Interviewer: Which surface of the target does this nanobody cover?

Designer: It covers a face of strands, loops and a neighboring helix on a PqqD family chaperone of lasso peptide biosynthesis from Exiguobacterium. All structures and outcomes here are computed, not measured.

Interviewer: The target sequence is: MNDTMTINESTTVKQNPNMLTTPMDGEIVMMSIKHGKYYSIGKTGVAIWEEVGEGRTVQEIVSRLCERYEVDADVCKRDVIAFVEQMASKEIVLVR

The starting nanobody is: DVQLVESGGGLVQAGGSLRLSCAASGFTIRDYYTYWGRQAPGKGREWVSIISRGGKKDAYASSVKGRFTISRDNAKNTLYLQMNNLKPEDTALYYCAKMDLIGFPGDHDSWGQGTQVTVSS

Modelled complex:
């Protein structure tokens, strides 16, 4: 076990600058320079990726998404946490 | 179990053509981004071409644009790469891959073992 970080509302999330990204069909295709691997993010995840930016807490990301979309805040928070967990596990985002 | 099996490689003279096939099993090819990559002797991996999961968009590395065409047959669950006007610098192990889809729990990337393409001058 090497994961020492739990993702919650106060976790700060930042886009990993080593990810090269290309938009495609309203989705994002990403390449990890470090690992030489490719990932895709569906349209729902694009919104989260964009709000992560240079560094925001999960709570800030949720708040911004709720301002832009008609979504339940508790559902949004759950979805953001799940996405951030997946992205962090692959180093697509950096968490603190 | 996800499996990708490439075929159609071989030895061809410069200017010739080959069509590579990638038979996929364990997943439905139209639900994922899939791509061709290649690795030449003594060099790192290079992406070659990608097709979106909707099949509406494709993209190519600049070195192959205009000569290579990616396509797929959803009924056969198979990805293709048509390679025309082949050059010696196209010599490489060609592999196909399923791109990891973030937001689908338990998903992971997968790639085949590759098929060798050798282009003689």
């Amino acid at each position: 076990m090497n994961d020492t970080m739990t993702i919650n509302e106060s976790t700060t999330v930042k886009q990993n600058p080593n990810m090269l990204t290309t938009p495609m069909d309203g989705e994002i295709v990403m390449m990890s320079i470090k690992h030489g691997k490719y990932y895709s993010i569906g349209k729902t995840g694009v919104a989260i990726w964009e709000e992560v930016g240079e560094g925001r807490t999960v709570q800030e990301i949720v708040s911004r998404l709720c301002e832009r979309y008609e979504v339940d805040a508790d559902v949004c928070k759950r979805d953001v946490i799940a996405f951030v967990e997946q992205m962090a596990s692959k180093e697509i985002v950096l968490v603190r | 179990d996800v499996q990708l099996v490439e075929s159609g490689g071989g030895l061809v003279q410069a200017g010739g053509s080959l069509r590579l096939s990638c038979a996929a099993s364990g997943f439905t090819i139209r639900d994922y981004y899939t791509y061709w990559g290649r690795q030449a002797p003594g060099k790192g991996r290079e992406w070659v071409s990608i097709i979106s999961r909707g099949g509406k968009k494709d993209a190519y590395a600049s070195s192959v644009k205009g000569r290579f065409t990616i396509s797929r047959d959803n009924a056969k669950n198979t990805l293709y790469l048509q390679m025309n006007n082949l050059k010696p610098e196209d010599t490489a192990l060609y592999y196909c891959a399923k791109m990891d889809l973030i937001g689908f729990p338990g998903d992971h990337d997968s790639w085949g073992q590759g098929t060798q393409v050798t282009v003689s001058s």

Numbering runs sequentially along each chain, without an antibody scheme. Each round alters the template, meaning the best binder so far. What happens with Tyr33Arg+Ile50Leu, in CDR1 and CDR2?

Designer: The starting binder has no reliable placement on the target, so neither old residue has contacts to describe. The pair is disfavored by the calculation. Its placement is also uncertain, leaving the result unexplained.

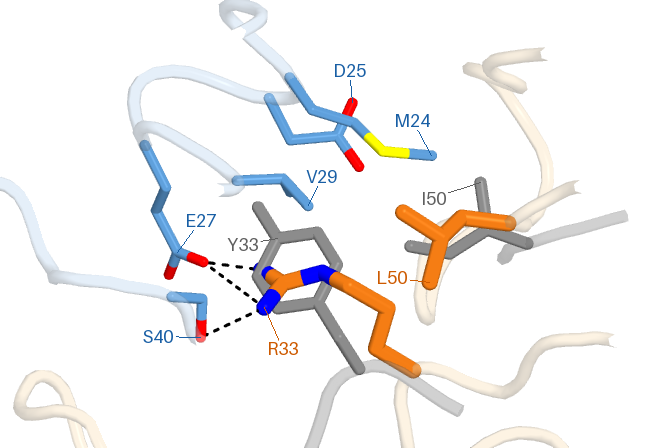
Tyr33Arg+Ile50Leu is shown with old side chains in gray, new ones in orange, and target Met24, Asp25, Glu27, Val29 and Ser40 in blue. These views use one predicted model apiece and draw its polar contacts as dashes; the description keeps to bonds found in a majority of the models.

Interviewer: And Tyr33Arg+Gly103Lys, which puts positive charges in CDR1 and CDR3?

Designer: Again the old contacts are unknown. The calculation disfavors this pair too, and no clear pose emerges. Both pairs share Arg33, but neither isolates it, and the start remains the template.

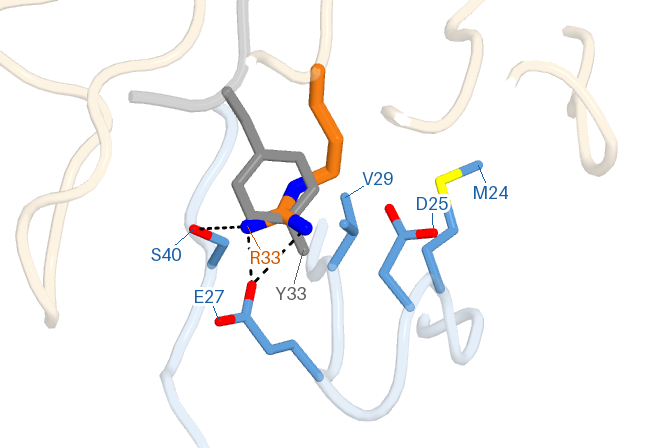
Tyr33Arg appears with target Met24, Asp25, Glu27, Val29 and Ser40.

Interviewer: What about Phe104Ile, in CDR3?

Designer: Phe104 has no dependable contacts to compare. This substitution is favored by the calculation and enters the template. The binder now takes a defined pose, with the Ile104 backbone hydrogen-bonding to Gln86 on the target's helix. A smaller side chain may let the loop settle, though a backbone bond alone doesn't explain the preference.

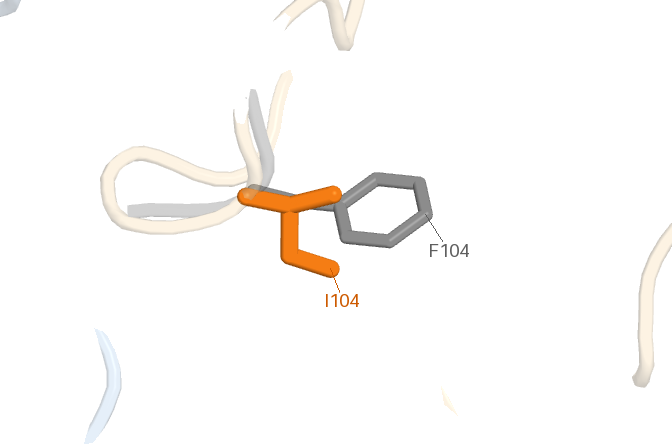
Phe104Ile is shown with no target residue near enough to draw.

Interviewer: How does Ser52Leu+Asp100Trp fare?

Designer: In CDR2, Ser52 hydrogen-bonds to target Asp25. In CDR3, Asp100 lies against target Tyr39, bonds through its backbone to Ser40 and forms a salt bridge with Lys90. The pair is strongly disfavored, and the pose becomes uncertain. Replacing two small polar groups with bulky hydrophobic ones probably forfeits the side-chain hydrogen bond and salt bridge, but their shares can't be separated.

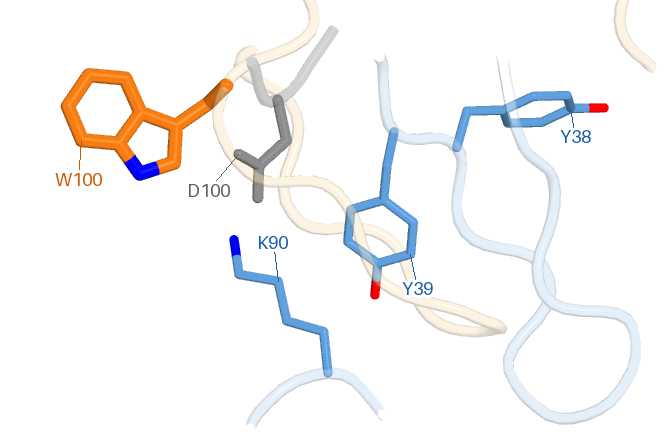
Asp100Trp, laid onto the template's pose, appears with target Tyr38, Tyr39 and Lys90.

Interviewer: What does Tyr33Asp do?

Designer: Tyr33 rests against target Met24, Glu27, Val29 and Ser40, and hydrogen-bonds to Glu27 and the Met24 backbone. The calculation heavily disfavors aspartate here. No reliable pose remains, plausibly because the ring's packing is gone and a negative charge would sit near target Glu27.

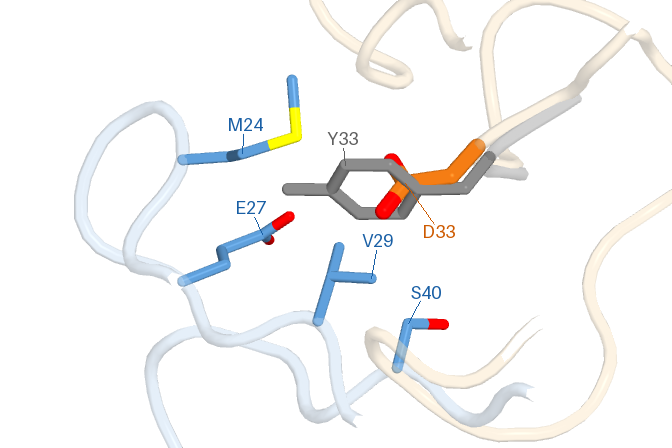
Tyr33Asp, overlaid on the template's pose, is shown with target Met24, Glu27, Val29 and Ser40.

Interviewer: And Ile102Val, in CDR3?

Designer: Ile102 sits between the target's strands and helix, touching Tyr39, Ile41, Phe83, Gln86, Lys90 and Ile92, while its backbone pairs with that of Ser40. Valine is disfavored, and the binder's placement becomes unclear. Being one carbon shorter, it probably underfills this largely hydrophobic pocket.

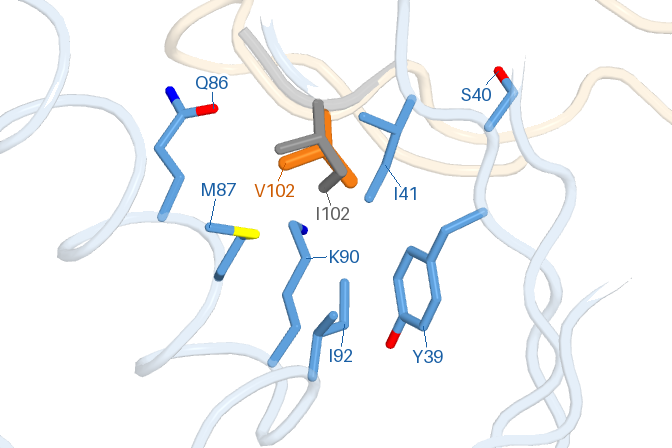
Ile102Val is shown among target residues including Tyr39, Ile41, Gln86 and Ile92.

Interviewer: What comes of Met99Trp, in the same loop?

Designer: Met99 lies across the target's strand residues Val29, Tyr38, Tyr39 and Ser40. Tryptophan is strongly disfavored by the calculation and yields no trustworthy pose. A flexible methionine can presumably follow this surface where a rigid double ring cannot.

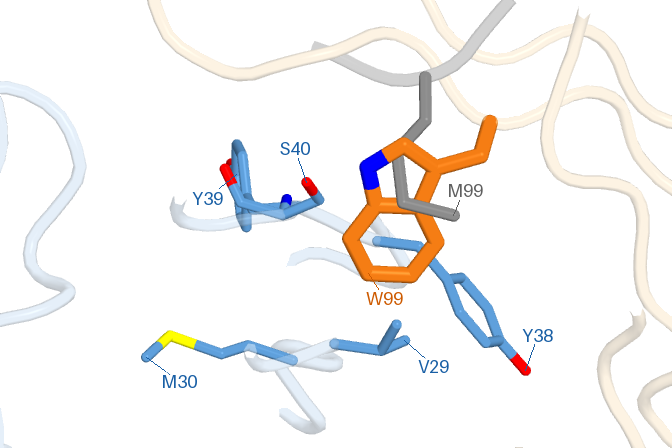
Met99Trp appears beside target Val29, Met30, Tyr38, Tyr39 and Ser40.

Interviewer: How about Tyr35Phe+Asp100Glu?

Designer: Tyr35, in CDR1, only grazes target Tyr38, while Asp100 meets target Tyr39, Ser40 and Lys90. The calculation strongly favors the pair, and both substitutions are carried forward. Phe35 still just brushes Tyr38. Glu100 keeps the aspartate's interactions and now packs against Lys90 as well as pairing with its charge. The extra reach may suit that lysine, but losing the hydroxyl at binder position 35 could also contribute.

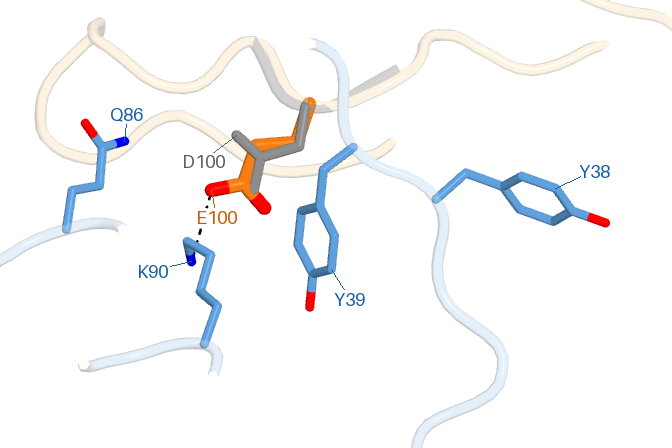
Asp100Glu is shown with target Tyr38, Tyr39, Gln86 and Lys90.

Interviewer: On that template, what does Ile102Phe give?

Designer: Ile102 still occupies the pocket between the target's strands and helix. Phenylalanine is disfavored by a wide margin, with no dependable pose. The ring is probably too large or too rigid, which suggests that hydrophobicity alone isn't enough.

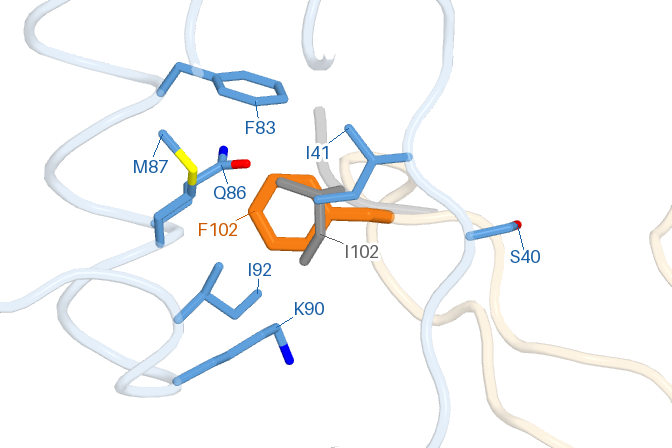
Ile102Phe appears among target residues including Ile41, Phe83, Met87 and Ile92.

Interviewer: And Met99Thr+Ile102Met?

Designer: Met99 covers the target's strands, including Val29, and Ile102 fills the adjacent pocket. Together the substitutions are strongly disfavored. Thr99 touches target Tyr38 and Tyr39 and hydrogen-bonds to Ser40, but loses Val29. Met102 picks up packing with target Ser40 and Met87 while losing Phe83.

Elsewhere, binder Glu100 and Asp109 gain hydrogen bonds to the target's Tyr38 backbone, and Asp109 meets target Lys37. However, Glu100 loses a bond to target Ser40, and Ile104 its bond to Gln86. The loop seems to shift into a poorer fit despite its new contacts, and either substitution could be responsible.

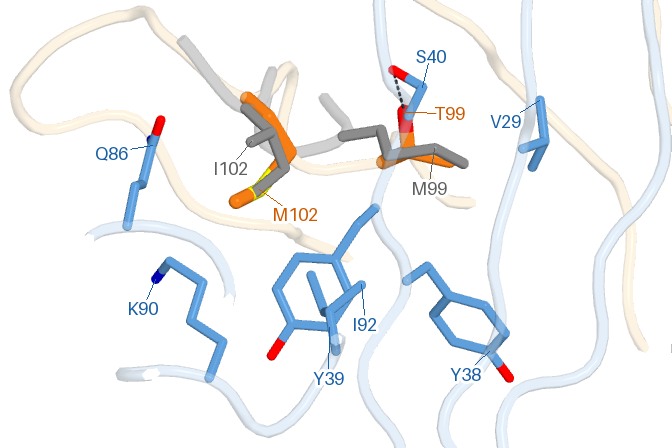
Met99Thr+Ile102Met is shown with target residues including Val29, Tyr38, Ser40 and Ile92.

Interviewer: What happens with Ile104Leu?

Designer: Ile104 hydrogen-bonds to target Gln86 through its backbone. The calculation is essentially indifferent, so isoleucine stays. Leu104 only skims Gln86, suggesting that this particular bond is dispensable.

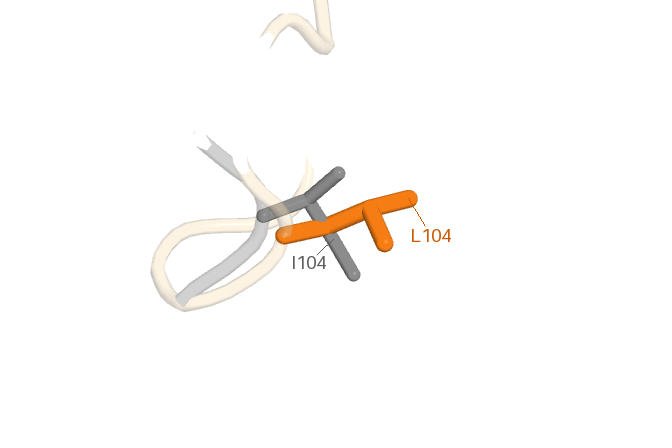
Ile104Leu is drawn without target residues, as none is close enough.

Interviewer: What about Tyr33Asn+Gly103Leu?

Designer: Tyr33 packs and hydrogen-bonds around target Met24 and Glu27, and the Gly103 backbone bonds to target Gln86. This combination is heavily disfavored, and the binder can't be placed with confidence. Losing the ring would fit the Tyr33Asp result, though leucine might also crowd or stiffen the loop.

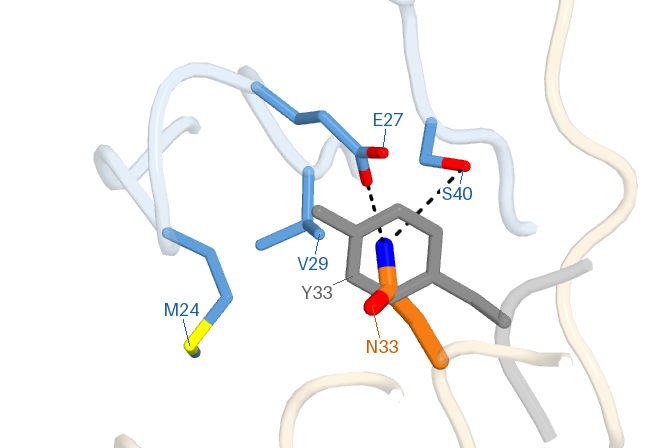
Tyr33Asn appears with target Met24, Glu27, Val29 and Ser40.

Interviewer: How does Ile102Thr fare?

Designer: Ile102 has hydrophobic partners in target Ile41, Phe83 and Ile92. The calculation strongly disfavors threonine and finds no settled pose. Threonine is about the size of valine but carries a hydroxyl, so it likely underfills the pocket and adds the cost of burying a polar group.

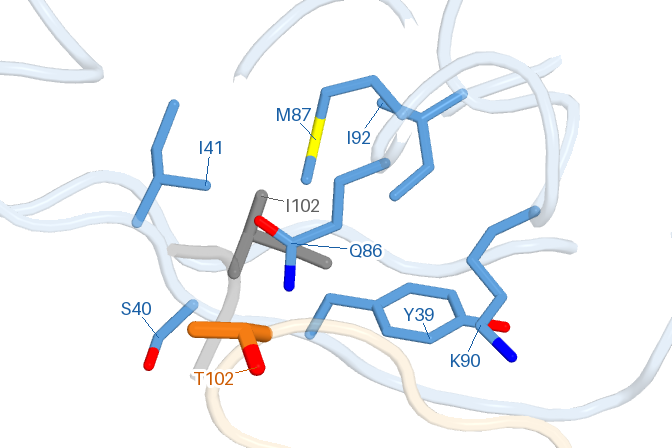
Ile102Thr is shown among target residues including Tyr39, Ile41, Met87 and Ile92.

Interviewer: And Arg53Thr+Ile102Leu?

Designer: Arg53, in CDR2, forms a salt bridge with target Glu27, while Ile102 holds the pocket. The pair is strongly disfavored. Leu102 keeps the same pocket partners and backbone bond, whereas Thr53 hardly reaches Glu27. The lost salt bridge is the likelier cause, although this round alone can't establish that.

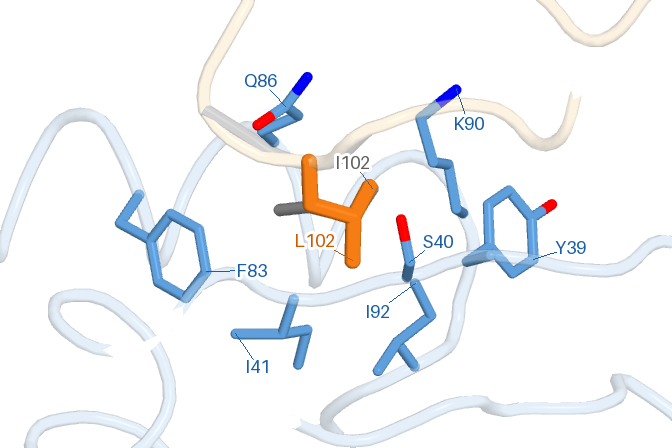
Ile102Leu appears with target residues including Tyr39, Ile41, Phe83 and Ile92.

Interviewer: What does Lys56Gly do in CDR2?

Designer: Lys56 makes only glancing contact with target Asp25. Glycine is neither favored nor disfavored, and the template stands. Gly56 is just as marginal, while binder Lys57 shifts from target Asp25 to Met24. The side chain at 56 apparently contributes little.

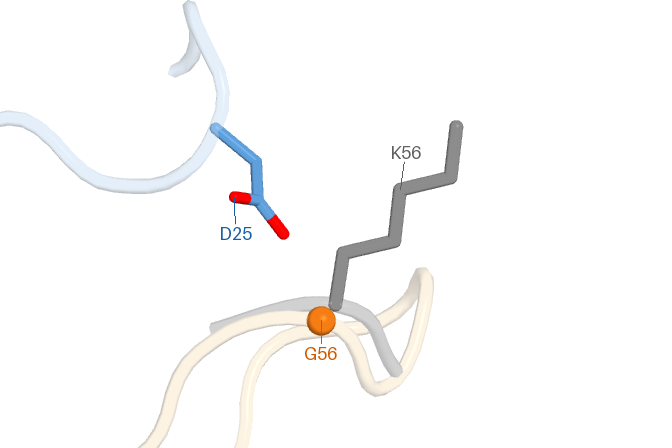
Lys56Gly is shown beside target Asp25.

Interviewer: And nearby Asp58Ile?

Designer: Asp58 just brushes target Met24. The result is about level, so the substitution isn't kept. Ile58 finds no consistent partner, binder Lys57 again moves from target Asp25 to Met24, and Met99 loses its packing against target Ser40. Position 58 seems peripheral.

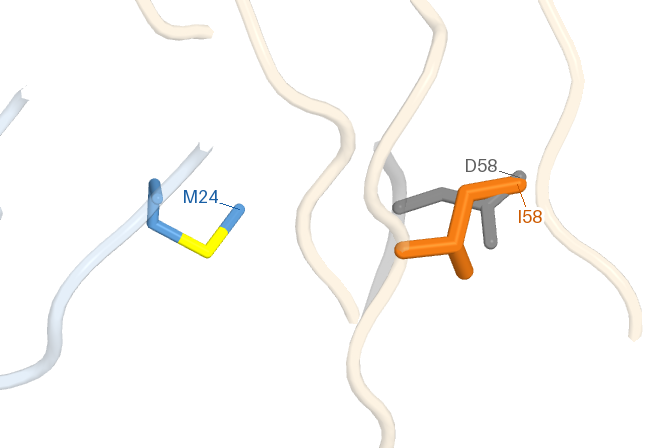
Asp58Ile is shown beside target Met24.

Interviewer: What about Ile102Leu by itself?

Designer: Ile102 contacts target Tyr39, Ile41, Phe83, Gln86, Lys90 and Ile92. The calculation rates leucine about equally, and the template keeps isoleucine. Leu102 preserves those contacts and the backbone pairing with target Ser40, though binder Ile104 loses its bond to target Gln86. The pocket seems to accept either isomer, which points to Arg53Thr as the costly part of the earlier pair.

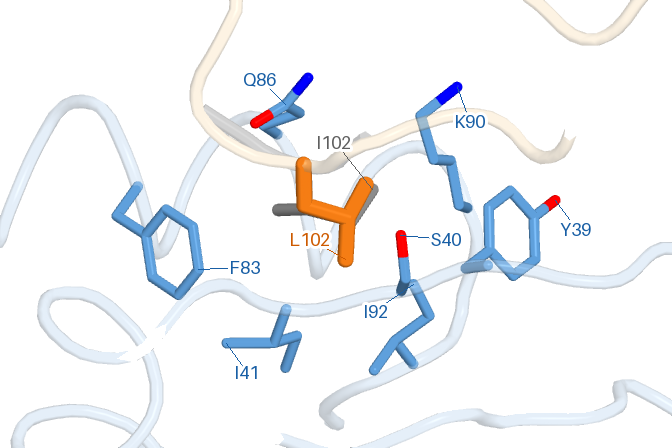
Ile102Leu is drawn among target residues including Tyr39, Ser40, Phe83 and Gln86.

Interviewer: What comes of Leu101Glu, in CDR3?

Designer: Leu101 leans against target Ser40. Glutamate is favored by the calculation and joins the template. Glu101 only lightly touches target Ser40, Gly42 and Gln86. Meanwhile, binder Ile50 loses contact with target Met24, binder Lys57 leaves target Asp25, and Glu100 gives up a hydrogen bond to Ser40 while keeping their backbone pairing. These contacts don't explain the gain; perhaps a charged side chain suits a partly exposed position better.

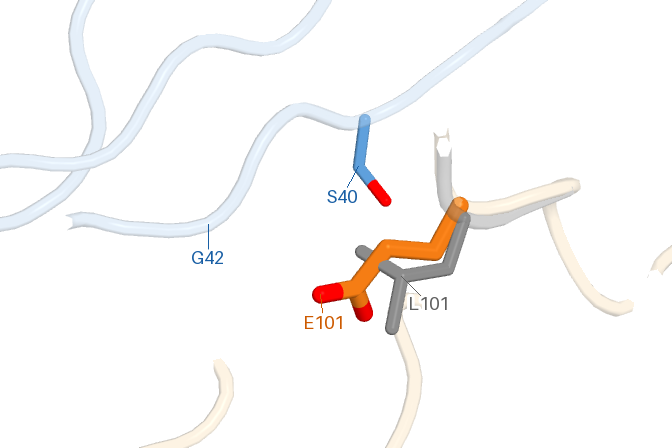
Leu101Glu appears with target Ser40 and Gly42.

Interviewer: Which design ranks highest overall?

Designer: The one carrying Tyr35Phe+Asp100Glu+Leu101Glu+Phe104Ile. The calculation strongly favors it over the start, and its predicted interface is confident.

Its sequence is: DVQLVESGGGLVQAGGSLRLSCAASGFTIRDYYTFWGRQAPGKGREWVSIISRGGKKDAYASSVKGRFTISRDNAKNTLYLQMNNLKPEDTALYYCAKMEEIGIPGDHDSWGQGTQVTVSS

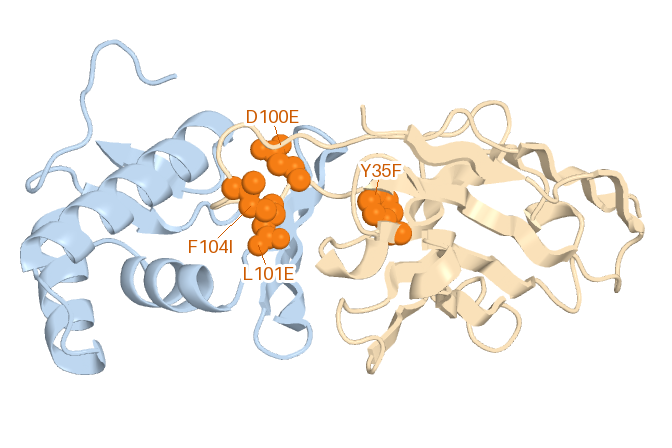
The whole final complex shows the target in pale blue and the binder in pale orange, with side chains that differ from the start as orange spheres.

Interviewer: So what does this target want from a binder?

Designer: The predictions favor a CDR3 that pairs its backbone with target Ser40 and places isoleucine or leucine at 102, in the pocket between strands and helix. Beside it, they favor a flexible methionine at 99 across the strands and glutamate over leucine at 101. Glutamate at 100, facing target Lys90, is favored together with phenylalanine at 35, facing target Tyr38. At 104, isoleucine or leucine suits the model better than phenylalanine.

On the acidic patch, the modelled interface rests on binder Tyr33 over target Met24, Glu27 and Val29, and on Arg53 pairing with Glu27. Binder Ser52 bonds to target Asp25 and binder Gly103 to target Gln86, though neither is varied alone. Framework Trp47 against target Tyr38 and binder Asp109 bridging to target Lys37 also appear in the final model, but are never varied.

Binder positions 56 and 58 look tolerant. The predictions argue against a smaller, polar or aromatic residue at 102, tryptophan at 99, trading the ring at 33 for a short polar group, and giving up the positive charge at 53.